A computed notebook on a nanobody against a DUF4177 domain-containing protein

The target is a DUF4177 domain-containing protein from Actinomycetota; the sequence used here may be one domain of it. The binder is a nanobody of 125 residues. Both chains are numbered sequentially from their first residue, so binder positions do not follow an antibody numbering scheme.

Target sequence: MQRYTYKVVEVREKLLGGKMSGDKLEKLLNDHAEDGWQLKAITSAEVKGRVGPGGVDGLLVTFERPVQ

Starting binder sequence: QVQLQESGGGLVQAGGSLRLSCAASGHTFRILVVGWFRQAPGKEREFVGAIAWLLSYTSYADSVKDRFTISRDNAKNTVYLEMNNLKPEDTAVYYCAASGIFGLNMSPPELYAYWGQGTQVTVSS

The structures and the binding outcomes below are all computational estimates made from predicted interfaces; none has been measured.

In the starting model, the binder's three CDR loops sit against a mostly nonpolar patch of the target, formed by a helix and neighboring strands. In CDR1, L32 nestles among target residues I42, T43, S44 and L59, F29 rests against D57, and R30 forms a salt bridge with D57 and a backbone hydrogen bond to S44. In CDR2, L55 covers L25 and L29 on the helix. In CDR3, G100 makes two backbone hydrogen bonds to S44, while F102 lies over L39 and I42 and pairs with I42 backbone to backbone. This design is the first baseline, and each round is compared with the baseline standing at that point.

Round 1. The mutations are F to Y at position 29 and L to W at position 32, both in CDR1. For the binder carrying them, the association with the target is predicted to be strongly disfavored relative to the baseline, which stays as it is. In the baseline, L32 fills a space between I42, T43, S44 and L59, and F29 lies against D57. With both mutations the model finds no reliable placement for either residue. A likely reason is size: tryptophan is much bulkier than the leucine it replaces. The pair is tested together, so the cost cannot be divided between them.

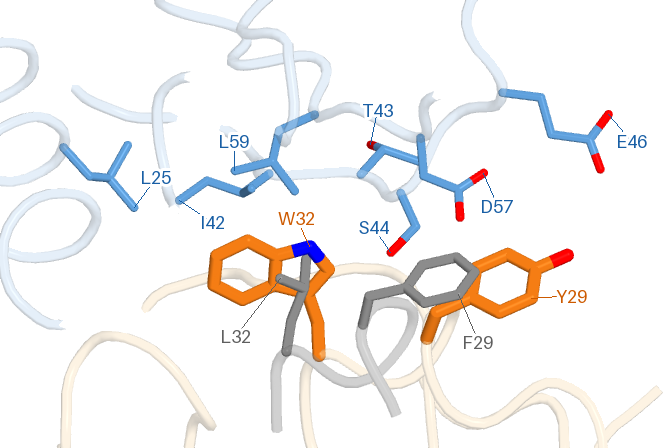
Close-up of L32W and F29Y with target residues I42, T43, S44, D57 and L59; the old side chains are gray, the new ones orange and the target's residues blue. These views use one predicted model apiece and draw its polar contacts as dashes; the description keeps to bonds found in a majority of the models.

Round 2. The mutations are L to R at position 55 and S to R at position 56, neighbors in CDR2. Affinity annotation (L55R, S56R): a predicted decline from the baseline, which is kept. L55 covers L25 and L29 on the target helix, and S56 only grazes E26. R55 leaves both leucines and makes faint contact with G22 and E26, while R56 holds nothing steadily. The probable reason is polarity: a charged side chain is a poor substitute for leucine against two leucines, even with the acidic E26 nearby.

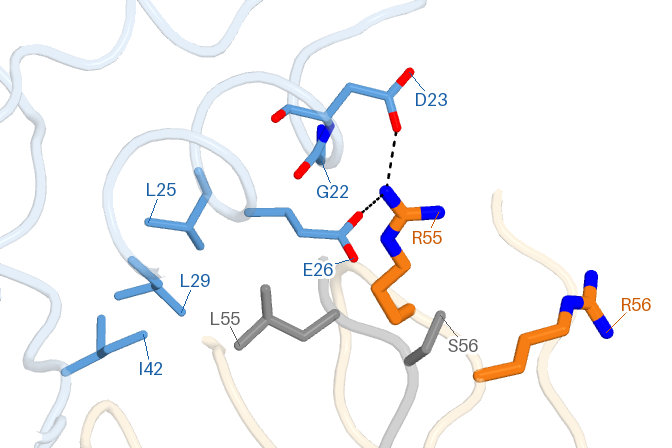
Close-up of L55R and S56R with target residues G22, L25, E26 and L29.

Round 3. The mutations are G to K at position 100 and I to L at position 101, both in CDR3. It is this pair that is being evaluated, and the resulting binder is predicted to be a looser binder of the target than the baseline, which stands. K100 keeps one of glycine's two backbone hydrogen bonds to S44. L101 touches A41, I42 and T43 as lightly as I101 touched the last two. Elsewhere, R30 gains contact with S44, but L55 loses L29. That lost nonpolar contact may be part of the cost, though the model does not show which mutation is responsible.

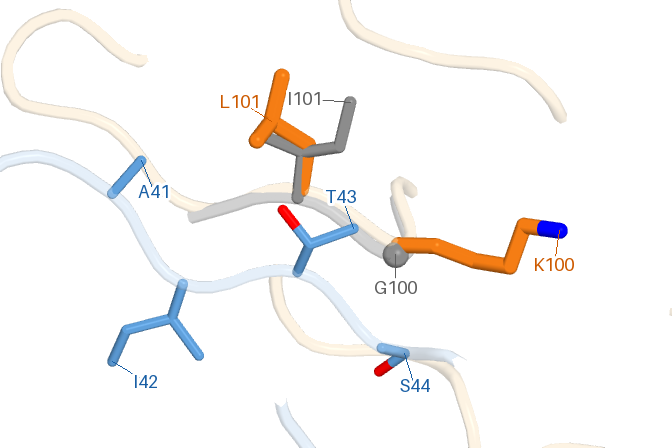
Close-up of G100K and I101L with target residues A41, I42, T43 and S44.

Round 4. The mutations are S to E at position 56 in CDR2 and G to L at position 100 in CDR3. When they are applied, contact with the target is expected to persist essentially unchanged, and the baseline is retained. E56 gives up the slight touch on E26, as might be expected between two acidic side chains. L100 keeps the backbone-to-backbone hydrogen bond with S44 and loses the second one, the same loss seen with K100. Here it comes with no clear penalty, so that bond alone is a weak explanation for round 3.

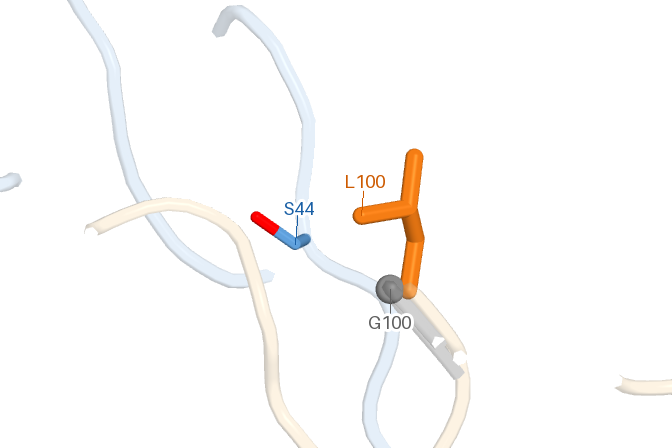
Close-up of G100L with target residue S44.

Round 5. Four mutations come together: F to N at position 29 in CDR1, L to F at position 54 in CDR2, and I to Q at position 101 and G to D at position 103 in CDR3. Introduced into this binder, they are predicted to impair binding to the target severely, and the baseline is unchanged. Beforehand, F29 rests on D57, L54 lightly touches G22 and L25, I101 brushes I42 and T43, and G103 brushes K40. Afterward, none of the four has a dependable position in the model. Two nonpolar side chains have become polar, which may contribute, but the round cannot say which mutation matters most.

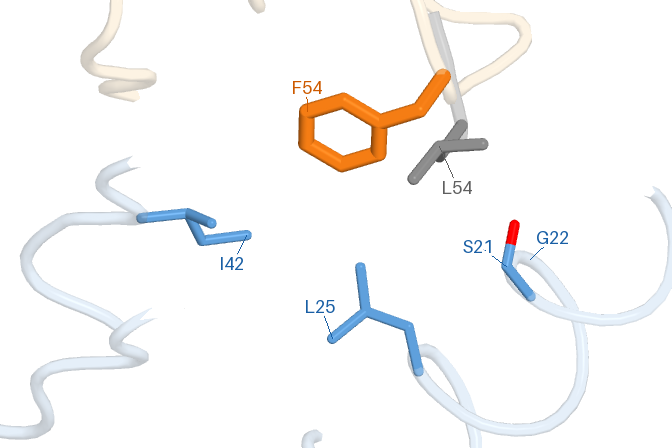
Close-up of L54F with target residues S21, G22, L25 and I42.

Round 6. The mutations are L to I at position 55 and S to N at position 56, both in CDR2. For the binder carrying them, the association with the target is predicted to be disfavored relative to the baseline, which remains in place. I55 still meets L25 but no longer reaches L29, and N56 loses the light touch on E26. Isoleucine is as greasy as leucine but differently branched, so shape rather than polarity may be the issue at 55. The accompanying change at 56 keeps this from being a clean test.

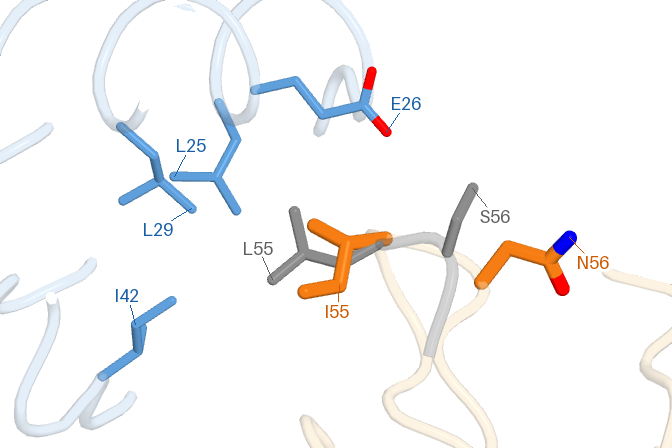
Close-up of L55I and S56N with target residues L25, E26 and L29.

Round 7. The single mutation is L to F at position 32 in CDR1. Affinity annotation (L32F): a large predicted decline from the baseline, which is kept. L32 sits among I42, T43, S44 and L59; F32 has no trustworthy placement there. Phenylalanine is also nonpolar, so the likely problem is its larger, flat ring. Nothing else changes in this round, so the predicted loss belongs to position 32, and it agrees with the poor showing of the pair containing L32W.

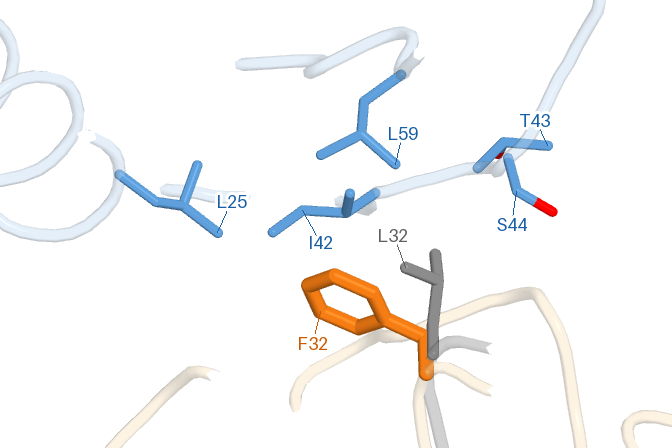
Close-up of L32F with target residues I42, T43, S44 and L59.

Round 8. The single mutation is G to V at position 103 in CDR3. It is G103V that is being evaluated, and the resulting binder is predicted to be a tighter binder of the target than the baseline, so it becomes the new baseline. G103 has no side chain to offer and only brushes K40. V103 settles against A41. The simplest inference is that a small nonpolar side chain gives this part of the loop something to place against the target's alanine.

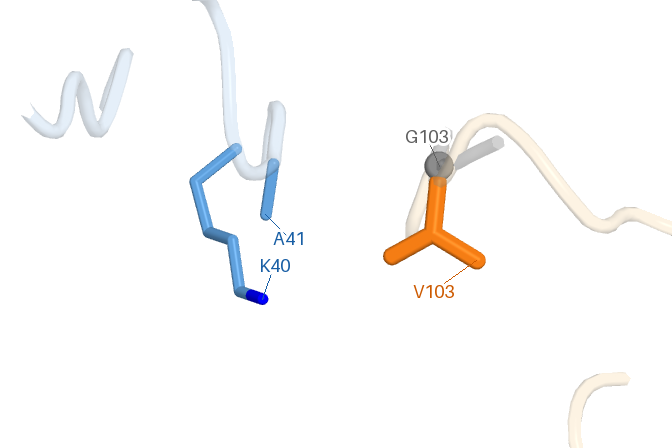
Close-up of G103V with target residues K40 and A41.

Round 9. The single mutation is V to S at position 103, the residue just changed. When V103S is applied, contact with the target is expected to weaken, and the baseline keeps its valine. S103 leaves A41 and returns to a faint touch on K40, much as glycine did. F29, over in CDR1, also loses a contact with L16. Serine is small but polar, which suggests that position 103 benefits from nonpolar character and not merely from having a side chain.

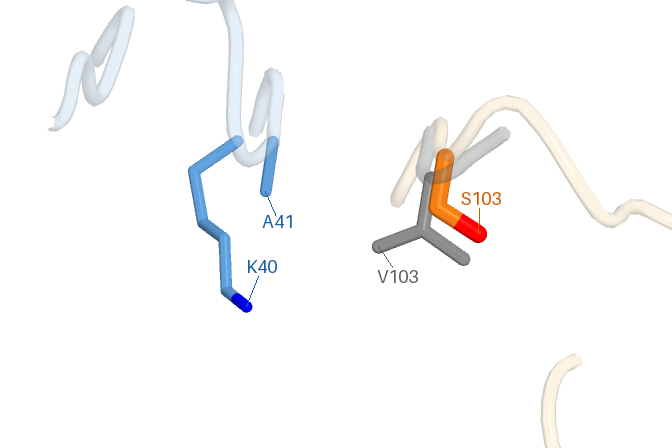
Close-up of V103S with target residues K40 and A41.

Round 10. The single mutation is H to N at position 27 in CDR1. When introduced into this binder, H27N is predicted to have no appreciable effect on binding to the target, and the baseline is left alone. H27 is only in slight contact with D57, and N27 has no lasting contact at all. With so little held there to begin with, little is lost. This describes the position in the present baseline, where the histidine is nearly idle.

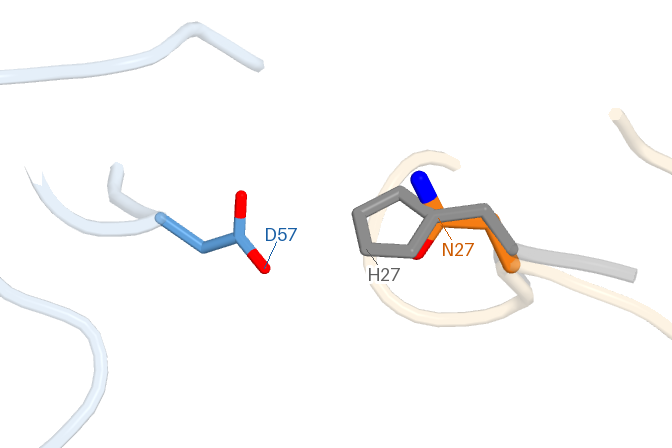
Close-up of H27N with target residue D57.

Round 11. The mutations are W to R at position 53 in CDR2 and G to K at position 100 in CDR3. For the binder carrying them, the association with the target is predicted to be favored over the baseline, and this design replaces it. Neither W53 nor R53 holds the target steadily. K100 keeps the backbone pairing with S44 and adds a second backbone hydrogen bond to it, while L54 gains contact with L59. K100 was on the losing side in round 3, beside I101L and in an earlier baseline, so its value appears to depend on its surroundings. The two mutations are not separated here.

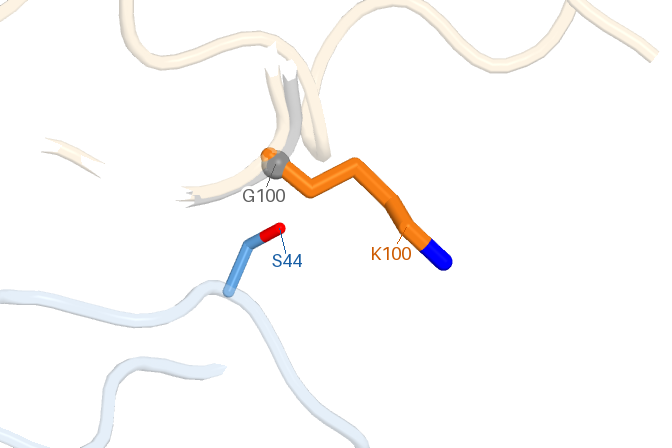
Close-up of G100K with target residue S44.

Round 12. Four CDR3 mutations come together: K to H at position 100, L to W at position 104, M to L at position 106 and P to E at position 109. Affinity annotation (K100H, L104W, M106L, P109E): a predicted improvement over the baseline, and the design becomes the new one. H100 keeps both backbone hydrogen bonds to S44. L104 had no steady contact, whereas W104 lies against L39 and its side chain hydrogen-bonds to that residue's backbone. Positions 106 and 109 stay clear of the target. H27 now sits against D57 and F29 reaches L59; R30 trades its salt bridge with D57 for a side-chain hydrogen bond to S44, and S56 loses a backbone bond to E26. Tryptophan, both broad and able to hydrogen-bond, is the most visible gain, but the credit remains shared.

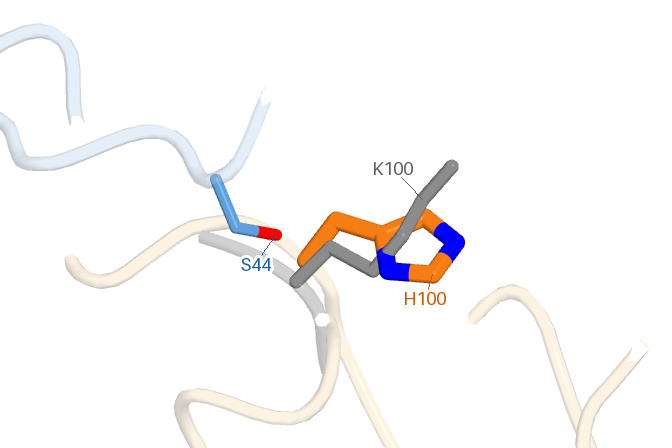
Close-up of K100H with target residue S44.

Round 13. The mutations are F to K at position 29 and R to Y at position 30 in CDR1, S to Y at position 56 in CDR2, and I to Y at position 101 in CDR3. It is this set that is being evaluated, and the resulting binder is predicted to be a looser binder of the target than the baseline, which holds. F29 now spans E13, L16, D57, G58 and L59; K29 keeps only D57, with a salt bridge. Y30 contacts S44 and D57, and Y101 gains T43, but H27 loses D57 and L54 loses L25. One reading is that a single charge pair does not repay the broad nonpolar contact lost at 29.

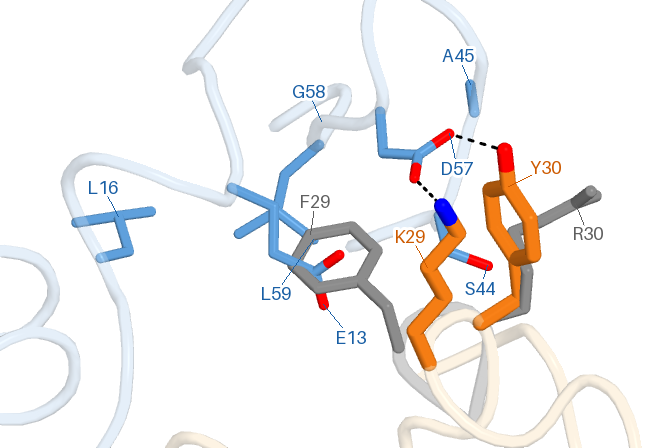
Close-up of F29K and R30Y with target residues E13, L16, S44, D57, G58 and L59.

Round 14. The mutations are F to Y at position 29 in CDR1, L to W at position 55 and S to Y at position 56 in CDR2, and H to F at position 100 in CDR3. When they are applied, contact with the target is expected to weaken greatly, and the baseline stays. Y29 retains only D57 from the wide contact of F29. W55 touches L25, E26 and I42 but gives up L29. Y56 gains a backbone hydrogen bond to E26, F100 loses one of two to S44, and H27 lets go of D57. The added hydroxyl on the ring may suit the nonpolar surroundings of position 29 poorly, but four changes share this result.

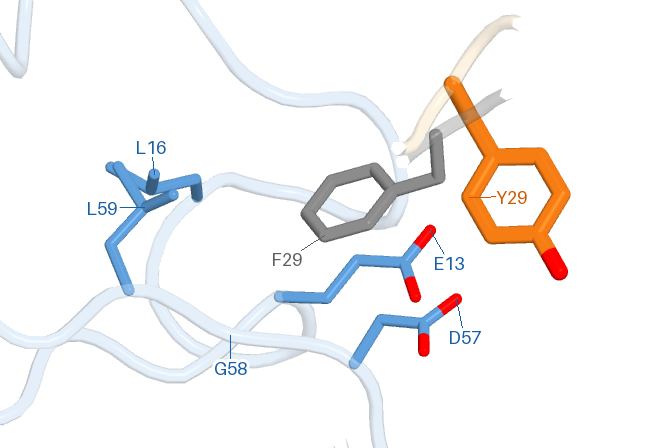
Close-up of F29Y with target residues E13, L16, D57, G58 and L59.

Round 15. The mutations are F to K at position 29 and R to Y at position 30 in CDR1, with L to A at position 54 and S to Y at position 56 in CDR2. Introduced into this binder, they are predicted to impair binding to the target heavily, and the baseline is untouched. K29 again narrows to D57, Y30 keeps only its backbone hydrogen bond to S44, and H27 again loses D57. L54 had been resting on L25 and L59; A54 merely grazes G22 and L25. Alanine is probably too short to replace that contact, though its share of the loss is not isolated.

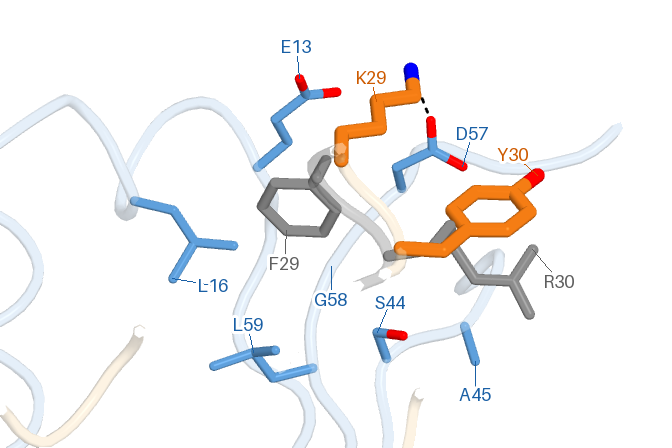
Close-up of F29K and R30Y with target residues E13, L16, S44, D57, G58 and L59.

Round 16. The single mutation is R to L at position 30 in CDR1. For the binder carrying R30L, the association with the target is predicted to be on par with the baseline, which is not replaced. The backbone hydrogen bond to S44 remains. The arginine side chain's own hydrogen bond to S44 disappears, and L30 instead lies against S44 and A45. Nonpolar contact seems to compensate for the lost polar one, so the arginine side chain looks replaceable here.

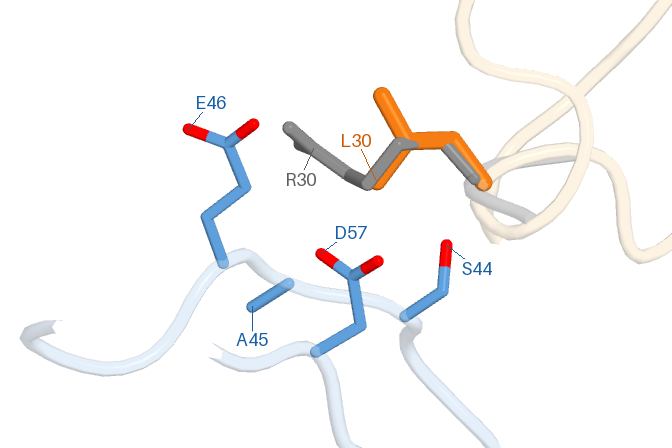
Close-up of R30L with target residues S44 and A45.

Round 17. The mutations are R to H at position 30 in CDR1 and I to D at position 101 in CDR3. Affinity annotation (R30H, I101D): a predicted decline from the baseline, which stands. H30 hydrogen-bonds to S44 and D57 and lies against A45 as well, and D101 forms a hydrogen bond to T43. Yet H27 loses its contact with D57, and V103 comes away from A41. The lost valine contact recalls round 9 and may explain part of the decline, but the gains and losses do not settle the matter.

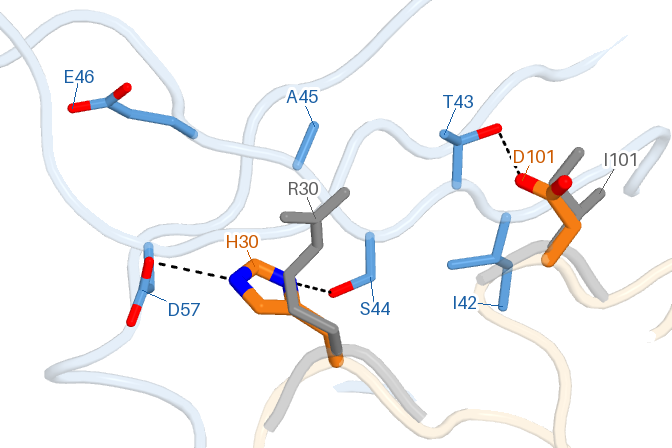
Close-up of R30H and I101D with target residues T43, S44, A45 and D57.

The best design overall is therefore the one set in round 12. It carries W53R, G100H, G103V, L104W, M106L and P109E relative to the start, and is predicted to bind far better than the starting design.

Final binder sequence: QVQLQESGGGLVQAGGSLRLSCAASGHTFRILVVGWFRQAPGKEREFVGAIARLLSYTSYADSVKDRFTISRDNAKNTVYLEMNNLKPEDTAVYYCAASHIFVWNLSPEELYAYWGQGTQVTVSS

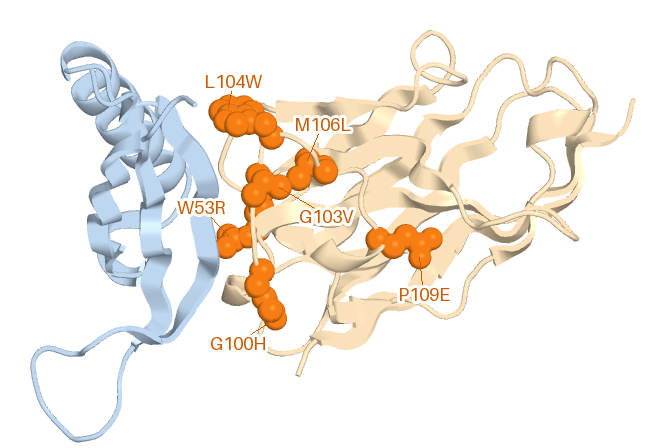
The whole final complex, with the target pale blue, the binder pale orange and the side chains that differ from the start shown as orange spheres.

What the predictions favor for this target is a nonpolar surface held in register by a few hydrogen bonds. Position 32 carries the clearest demand: leucine among I42, T43, S44 and L59, with phenylalanine alone costing a great deal. Position 103 favors a small nonpolar side chain against A41, since valine gains over glycine and serine gives ground. Leucine at 55, over L25 and L29, is the best choice seen; arginine, isoleucine and tryptophan all appear in weaker designs, always with other changes. Phenylalanine at 29 and leucine at 54 also look worth keeping, with the same caution, because their replacements were never tested alone. Tryptophan at 104 is promising against L39, and F102 was left unchanged throughout.

Position 100 works mainly through its backbone bonds to S44 and tolerates several side chains, depending on what surrounds them. Position 30 accepts leucine in place of arginine, and position 27 accepted asparagine when its histidine was barely engaged, though that was not retested after the histidine settled on D57. What to avoid is bulk at 32, polarity at 103 and, more tentatively, charge at 29 or 55. A new hydrogen bond or salt bridge is not enough by itself: several weaker designs gain one while losing nonpolar contact elsewhere.